# Fitting a minibinder to a Planctomycetota capsid protein

An aspartate stands among the isoleucines of a helix in this capsid protein from a Planctomycetota bacterium, placing a negative charge beside a hydrophobic surface. A 63-residue minibinder covers the site with two helices and their connecting loop.

Target: MTLLSSADLVQIKKDIRAIIEDTSIDTLIKYRQYTGLDYYSPQDQQFGSPFTDWSGVSAIKGLVTRDDVQKVGGGVEIGDTKFVLMQSSVSNLVSPKSDVIVESGVTYNLKKITLDPLGIAYVVYGSSV

Starting binder: SEKEYVLHLIYIFVKFIFVYMPANNRREYLKILLRELKKRGVKVTDEEFEKIVEKVEEEMKKQ

Predicted structure:
């Protein structure tokens, strides 16, 4: 038996959320996603912002280790920062380019985004500016 | 069996923690997981849970 039911997946997501949102171990971030081109608003006769922000997002913050680098590659370096956040806390993330995380007043330029095969959590890698 | 299936689900949880979460606080994440499992009535002993953790830890060393 290796297949997960939908109910089992929901329960796994709840258990992982309990870890990620535990205030004794988590931090709060702002995730800023670059959405591409400005859009024109005919109502306001001006362009809108090319960013979407999610504030107050719970995340687990940690340092990137040698094991992480070997696993993910892609320009991620020892001493970079990793953030683990529920997939459901943000929209579907695509590319780290031009995206940033702000945490405790520190801005991180993002290098890589991964999502586990079950779709539970993003792991986002970046370096402070 | 139902017990074996439950232990397999717990294995998936533990593996998620080892693979995706920061290594430096792993024992805290595992402690929270066990607490949540017991809070919702999952029948797993501390010994069974620790055997799963040891199994995953050993598997991660071989990679």
């Amino acid at each position: 038996m290796t297949l997960l039911s939908s109910a089992d997946l929901v329960q796994i997501k709840k258990d992982i959320r309990a870890i990620i949102e535990d205030t004794s171990i988590d931090t709060l971030i702002k995730y800023r996603q670059y959405t591409g081109l400005d859009y024109y608003s005919p109502q306001d006769q001006q362009f809108g912002s090319p960013f979407t922000d999610w504030s107050g997002v719970s995340a687990i913050k940690g340092l990137v280790t040698r094991d992480d680098v070997q696993k993910v590659g892609g320009g991620v370096e020892i001493g970079d920062t990793k953030f683990v956040l529920m997939q459901s806390s943000v929209s579907n993330l695509v590319s780290p380019k031009s995206d940033v995380i702000v945490e405790s007043g520190v801005t991180y330029n993002l290098k890589k985004i991964t999502l586990d095969p079950l779709g539970i959590a993003y792991v986002v890698y970046g370096s402070s500016v | 069996s139902e017990k074996e299936y439950v232990l397999h689900l717990i294995y998936i949880f533990v593996k998620f923690i080892f693979v995706y979460m920061p290594a430096n606080n792993r024992r805290e994440y595992l402690k929270i997981l066990l607490r949540e499992l017991k809070k919702r009535g999952v029948k797993v002993t501390d010994e069974e849970f620790e055997k799963i953790v040891e199994k995953v830890e050993e598997e991660m060393k071989k990679q």

All structures and outcomes here are computed, and none has been checked by experiment. Mutations are made in the parent, meaning the best binder so far. Contact partners are always target residues.

## P22R

The binder's loop residue Pro22 rests against target Ile60, Gly62 and Lys82. Arginine is predicted to be very harmful, leaving no reliable bound structure. It may loosen the turn while crowding a positive charge against Lys82.

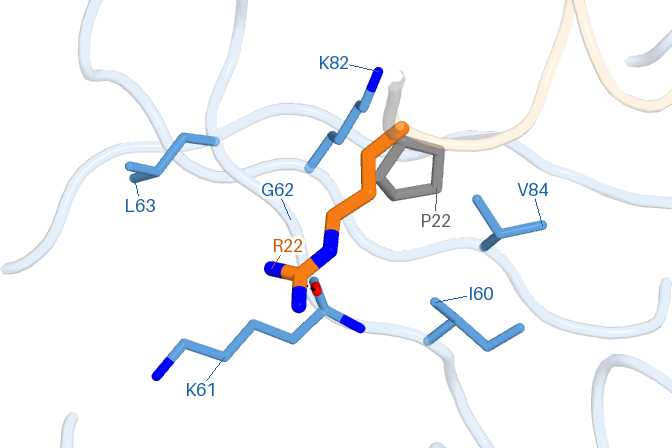
P22R beside target Ile60, Gly62 and Lys82, with the old side chain gray, the new one orange and target residues blue. These views use one predicted model apiece and draw its polar contacts as dashes; a bond that most other predictions lack is treated as absent in the text.

## H8F, E36H, L37Y, R40L

Binder His8 and Leu37 graze the target, Glu36 touches Ala18, and Arg40 meets Gln11 and pairs with Asp15. The variant is computed to be unfavorable. Binder His36 hydrogen-bonds to Asp15, but the Arg40 salt bridge disappears, as does the one from binder Arg35 to Asp22. Lost charge pairing is a plausible cause.

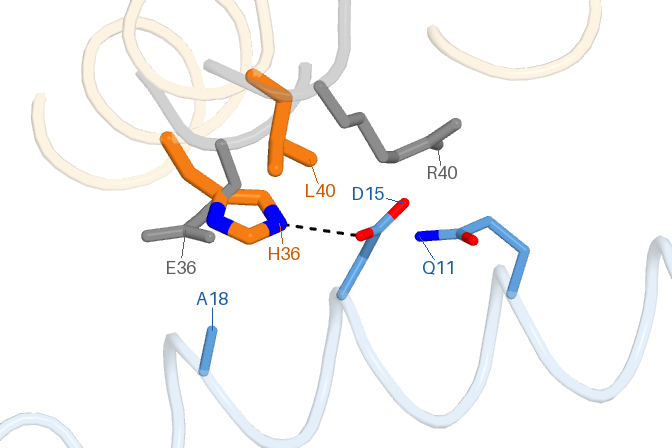
E36H and R40L near target Gln11, Asp15 and Ala18.

## L9K, F13M, M21R, I32P

Binder Leu9 contacts Asp8, Phe13 covers Ile12 and Asp15, and Met21 and Ile32 share Ile19. These mutations are predicted to destabilize the complex severely, and no dependable pose emerges. Adding charges to a hydrophobic face and putting proline in a helix could each be responsible.

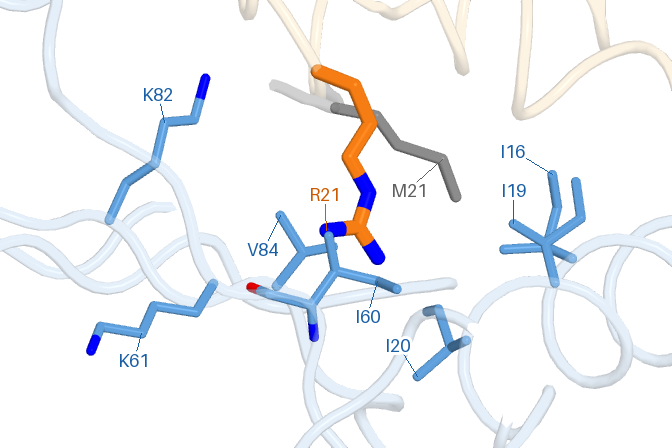
M21R, laid onto the parent's pose, near target Ile19, Ile20 and Val84.

## H8R, F16I, M21S, L37V

Binder Phe16 sits against Ile16, Asp116 and Ile120, and Met21 against Ile19 and Ile20, while its His8 and Leu37 are peripheral. The set is computed to be strongly unfavorable. The binder can no longer be placed reliably, perhaps because smaller residues at 16 and 21 leave hydrophobic surface uncovered.

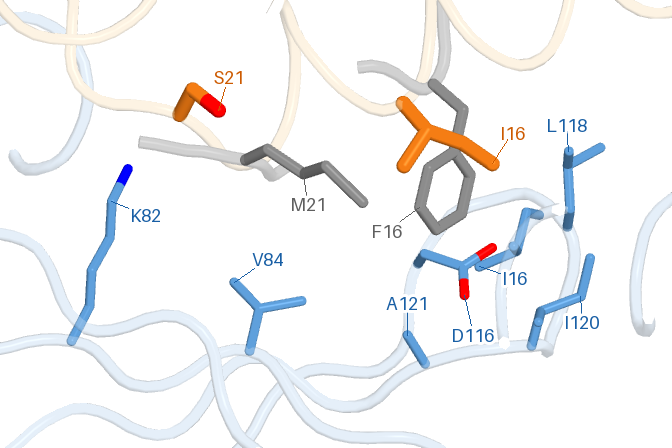
F16I and M21S near target Ile16, Val84 and Ile120.

## Y29F, L37K, R40E

On the binder's second helix, Tyr29 covers Ile19, Ile25 and Ile60, Leu37 skims Asp15, and Arg40 pairs with that aspartate. This variant is predicted to be harmful. Binder Phe29 keeps the same partners and Lys37 bridges to Asp15, but Glu40 brings a like charge close, probably outweighing that gain. Binder Met21 also loses Ile19 and Ile20.

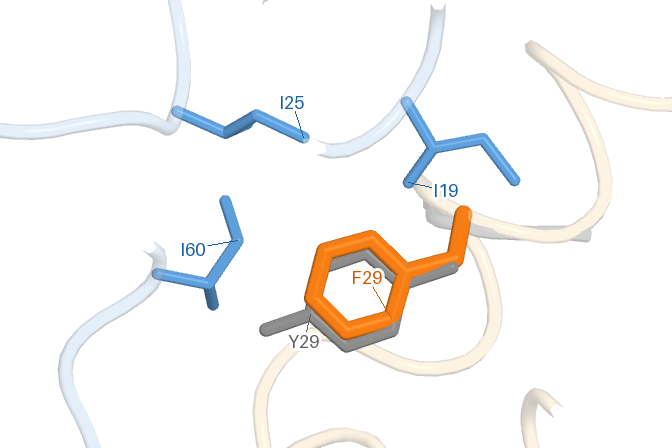
Y29F against target Ile19, Ile25 and Ile60.

## Y5A, I17G, V19A, P22S

Binder Tyr5 hydrogen-bonds to Asp8, Ile17 touches Ile19, the Val19 backbone bonds to Lys71, and Pro22 lies on the target's strands. Trimming them together is predicted to be very harmful. No convincing complex forms, possibly reflecting both lost packing and a floppier backbone.

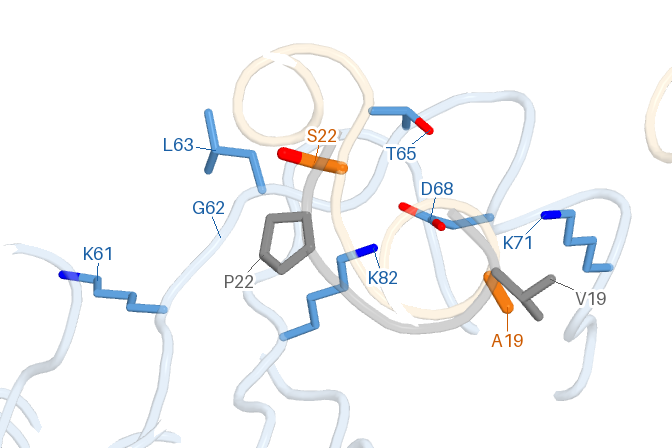
P22S and V19A near target Gly62, Lys71 and Lys82.

## H8M

Binder His8 brushes Met1 and Thr2 at the target's amino terminus. Methionine is predicted to be harmless but no better. It makes no lasting contact, suggesting that the histidine contributes little.

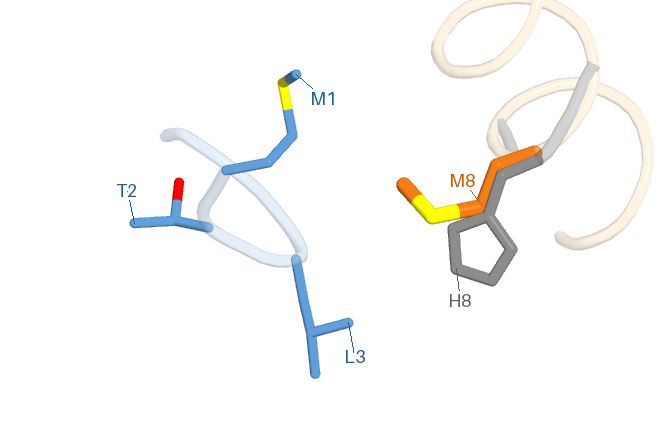
H8M beside target Met1, Thr2 and Leu3.

## F13D, Y20F, P22M, L33W

Binder Phe13 covers Ile12 and Asp15, Tyr20 meets Lys82, Asp116 and Val123, Pro22 lies on Ile60 and Gly62, and Leu33 skims Ile19. The combination is computed to be highly unfavorable. Binder Asp13 now faces Asp15, and Met22 sits by Asp68 and Lys71. Repulsion and a displaced loop are likely contributors.

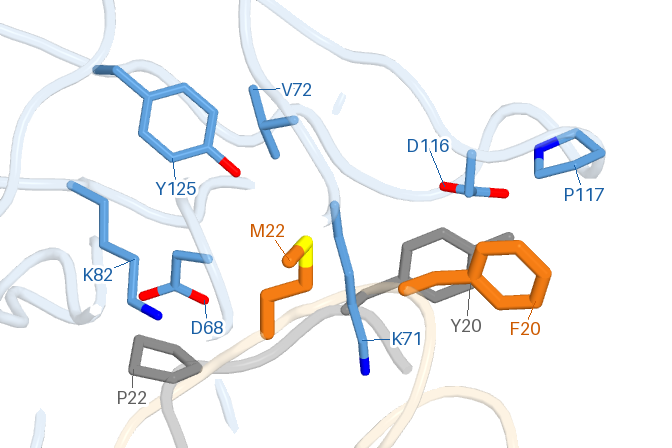
P22M and Y20F near target Asp68, Lys71 and Asp116, with the parent laid onto the new pose.

## N24D

Binder Asn24, early in the second helix, has no steady partner. Aspartate is computed to be neutral, so the parent stays. It only grazes Gly62, apparently too lightly to matter.

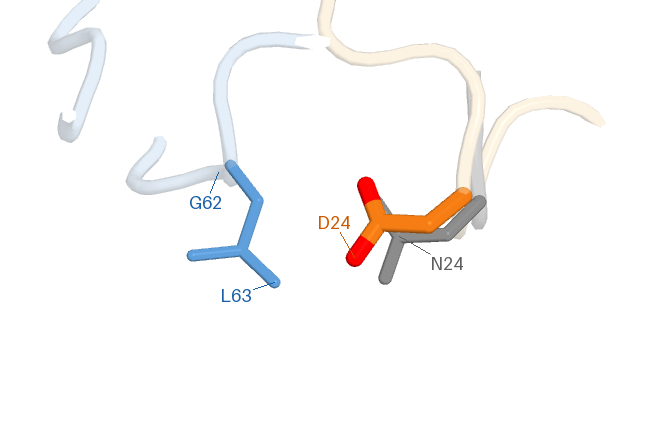
N24D beside target Gly62 and Leu63.

## Y5F, F13W, Y20W

These binder aromatics face Asp8, the Ile12 and Asp15 patch, and Asp116 and Val123, respectively. Exchanging their rings is predicted to destabilize the complex. Both tryptophans gain partners, while binder Phe5 loses the hydrogen bond to Asp8. That loss or the added bulk may be responsible, but the contacts do not settle it.

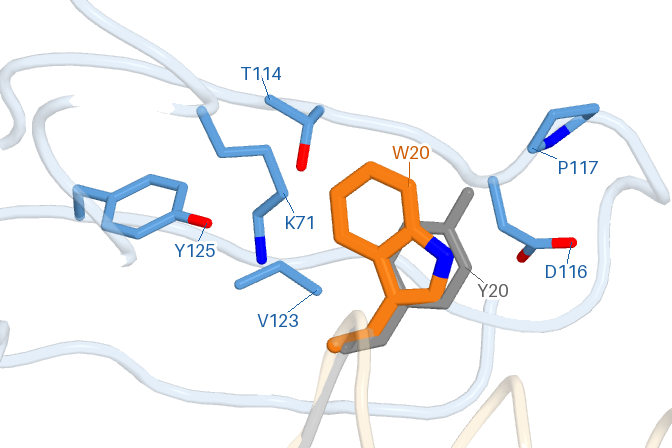
Y20W near target Lys71, Asp116 and Val123.

## Y29L

Binder Tyr29 spans Ile19, Ile25 and Ile60. Leucine is predicted to stabilize the complex, and this variant becomes the parent. It keeps Ile25 and Ile60, while binder Asn24 gains a hydrogen bond to the Leu63 backbone and Asn25 reaches Ile60. Target Ile19 now meets binder Leu33 in place of Ile17 and Met21. The smaller side chain probably lets the second helix settle against the strands.

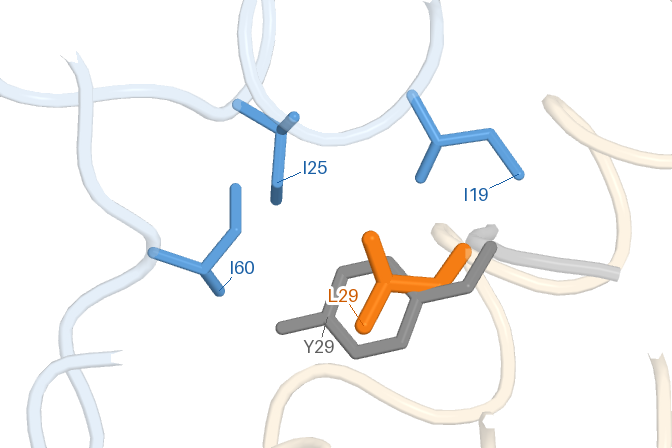
Y29L against target Ile19, Ile25 and Ile60.

## Y5H, N24D, I32A, E36R

Binder Tyr5 bonds to Asp8 and Asn24 to Leu63, Ile32 covers Ile19, Asp22 and Ile25, and Glu36 lies on Ala18 near the like charge of Asp22. The set is predicted to be helpful and is carried forward. Binder His5 keeps the Asp8 bond, Asp24 touches Gly62, Ala32 makes only light contact, and Arg36 forms a salt bridge with Asp15. Trading repulsion for attraction is an appealing explanation, although E36R is never tested alone.

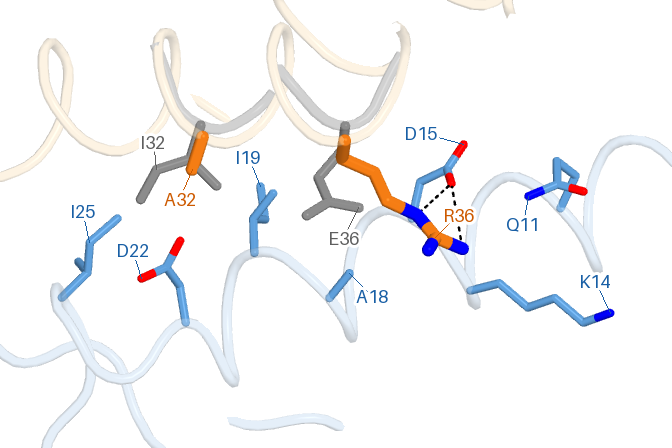
I32A and E36R near target Asp15, Ala18, Ile19 and Asp22.

## H8Y, V19K, N25Q

Binder His8 now touches Thr2, Val19 skims Lys71 and Lys82, and Asn25 rests on Ile60. These mutations are predicted to be harmless, without enough gain to be kept. New hydrogen bonds join the binder's Lys19 backbone to Lys71 and its Gln25 to the Lys61 backbone, perhaps offset by binder Ile12 leaving Leu4.

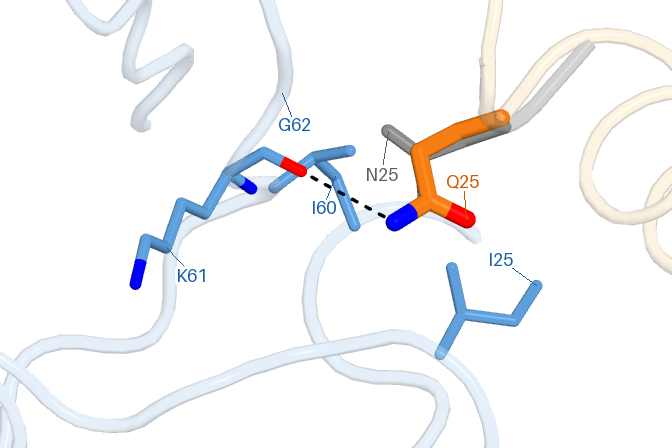
N25Q beside target Ile60, Lys61 and Gly62.

## H8Y

Here only binder His8, next to Thr2, changes. The effect is computed to be negligible, and histidine stays. Tyrosine leans on Met1 instead, as might be expected at a tolerant edge position.

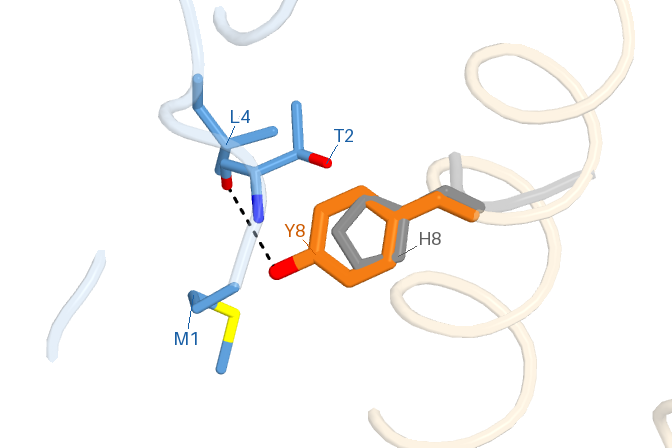
H8Y near target Met1, Thr2 and Leu4.

## F13L, Y20Q, N25Q

Binder Phe13 covers Ile12 and Asp15, Tyr20 lies on Asp116 and Val123, and Asn25 touches Ile60. The variant is computed to be favorable and becomes the parent. Binder Leu13 additionally reaches Ile16, Gln20 gives up Val123 but retains Asp116 and a backbone bond to Lys82, and Gln25 bonds to the Lys61 backbone. Since N25Q also appears in a neutral set, replacing the rings may be what eases the fit, though no mutation is isolated.

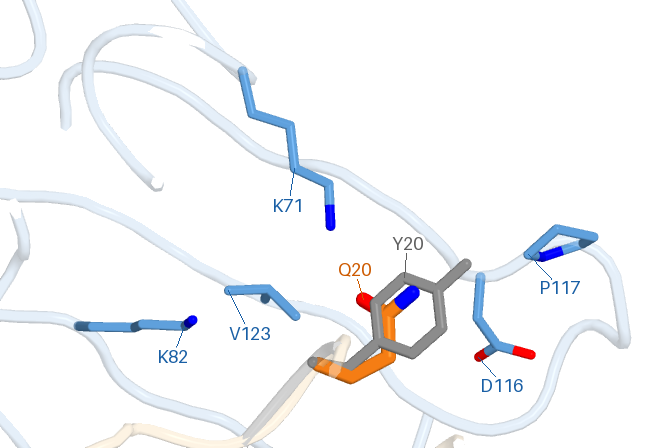
Y20Q near target Lys82, Asp116 and Val123.

## I12T, F16L, L29I

Binder Ile12 meets target Leu4 and Ile12, binder Phe16 meets Ile16, Asp116 and Ile120, and binder Leu29 spans Ile25 and Ile60. The changes are predicted to destabilize the complex greatly and are dropped. Threonine hardly reaches the target, leucine keeps only Asp116, and isoleucine only Ile60. Lost hydrophobic packing is the likely cause.

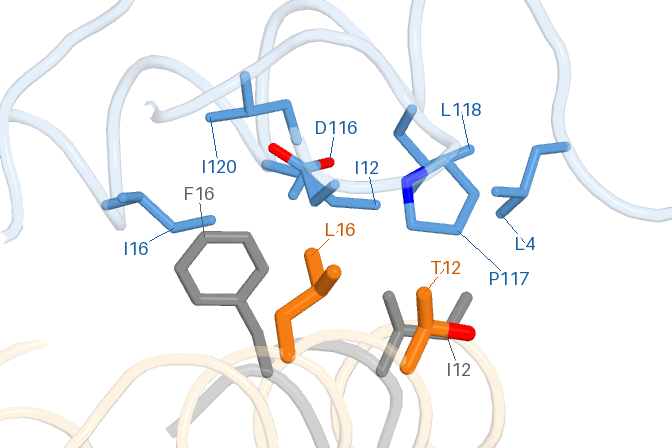
F16L and I12T near target Leu4, Ile12, Ile16 and Ile120.

## What the target wants from a binder

The best design carries Y5H, F13L, Y20Q, N24D, N25Q, Y29L, I32A and E36R, and its predicted interface is far better than the starting one.

Final binder: SEKEHVLHLIYILVKFIFVQMPADQRRELLKALLRRLKKRGVKVTDEEFEKIVEKVEEEMKKQ

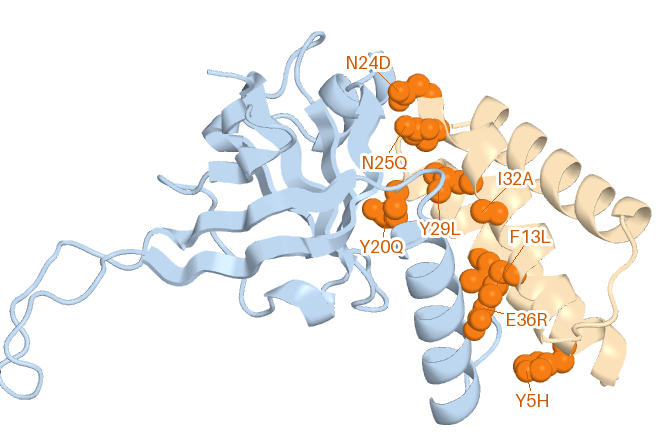
The final complex, with the target pale blue, the binder pale orange and side chains that differ from the start as orange spheres.

The predictions favor a hydrophobic binder face of Ile12, Leu13, Phe16, Ile17, Met21 and Leu29 over the target's isoleucines, with Pro22 seating the loop on the strands. Leucine at 29 is the only improvement shown by a single mutation. Phe16 and Met21 appear worth keeping, although they are only ever changed alongside other residues.

Around that face, the predictions favor binder arginines at 36 and 40 for Asp15 and at 35 for Asp22, a hydrogen-bonding side chain at 5 for Asp8, and polar residues at 24 and 25 for the strand backbone. Position 8 tolerates methionine or tyrosine. They disfavor arginine at 22 and, on the evidence of combined mutations, acids facing Asp15, tryptophans at 13 and 20, proline within the second helix, and smaller or polar residues at 12, 16 and 21.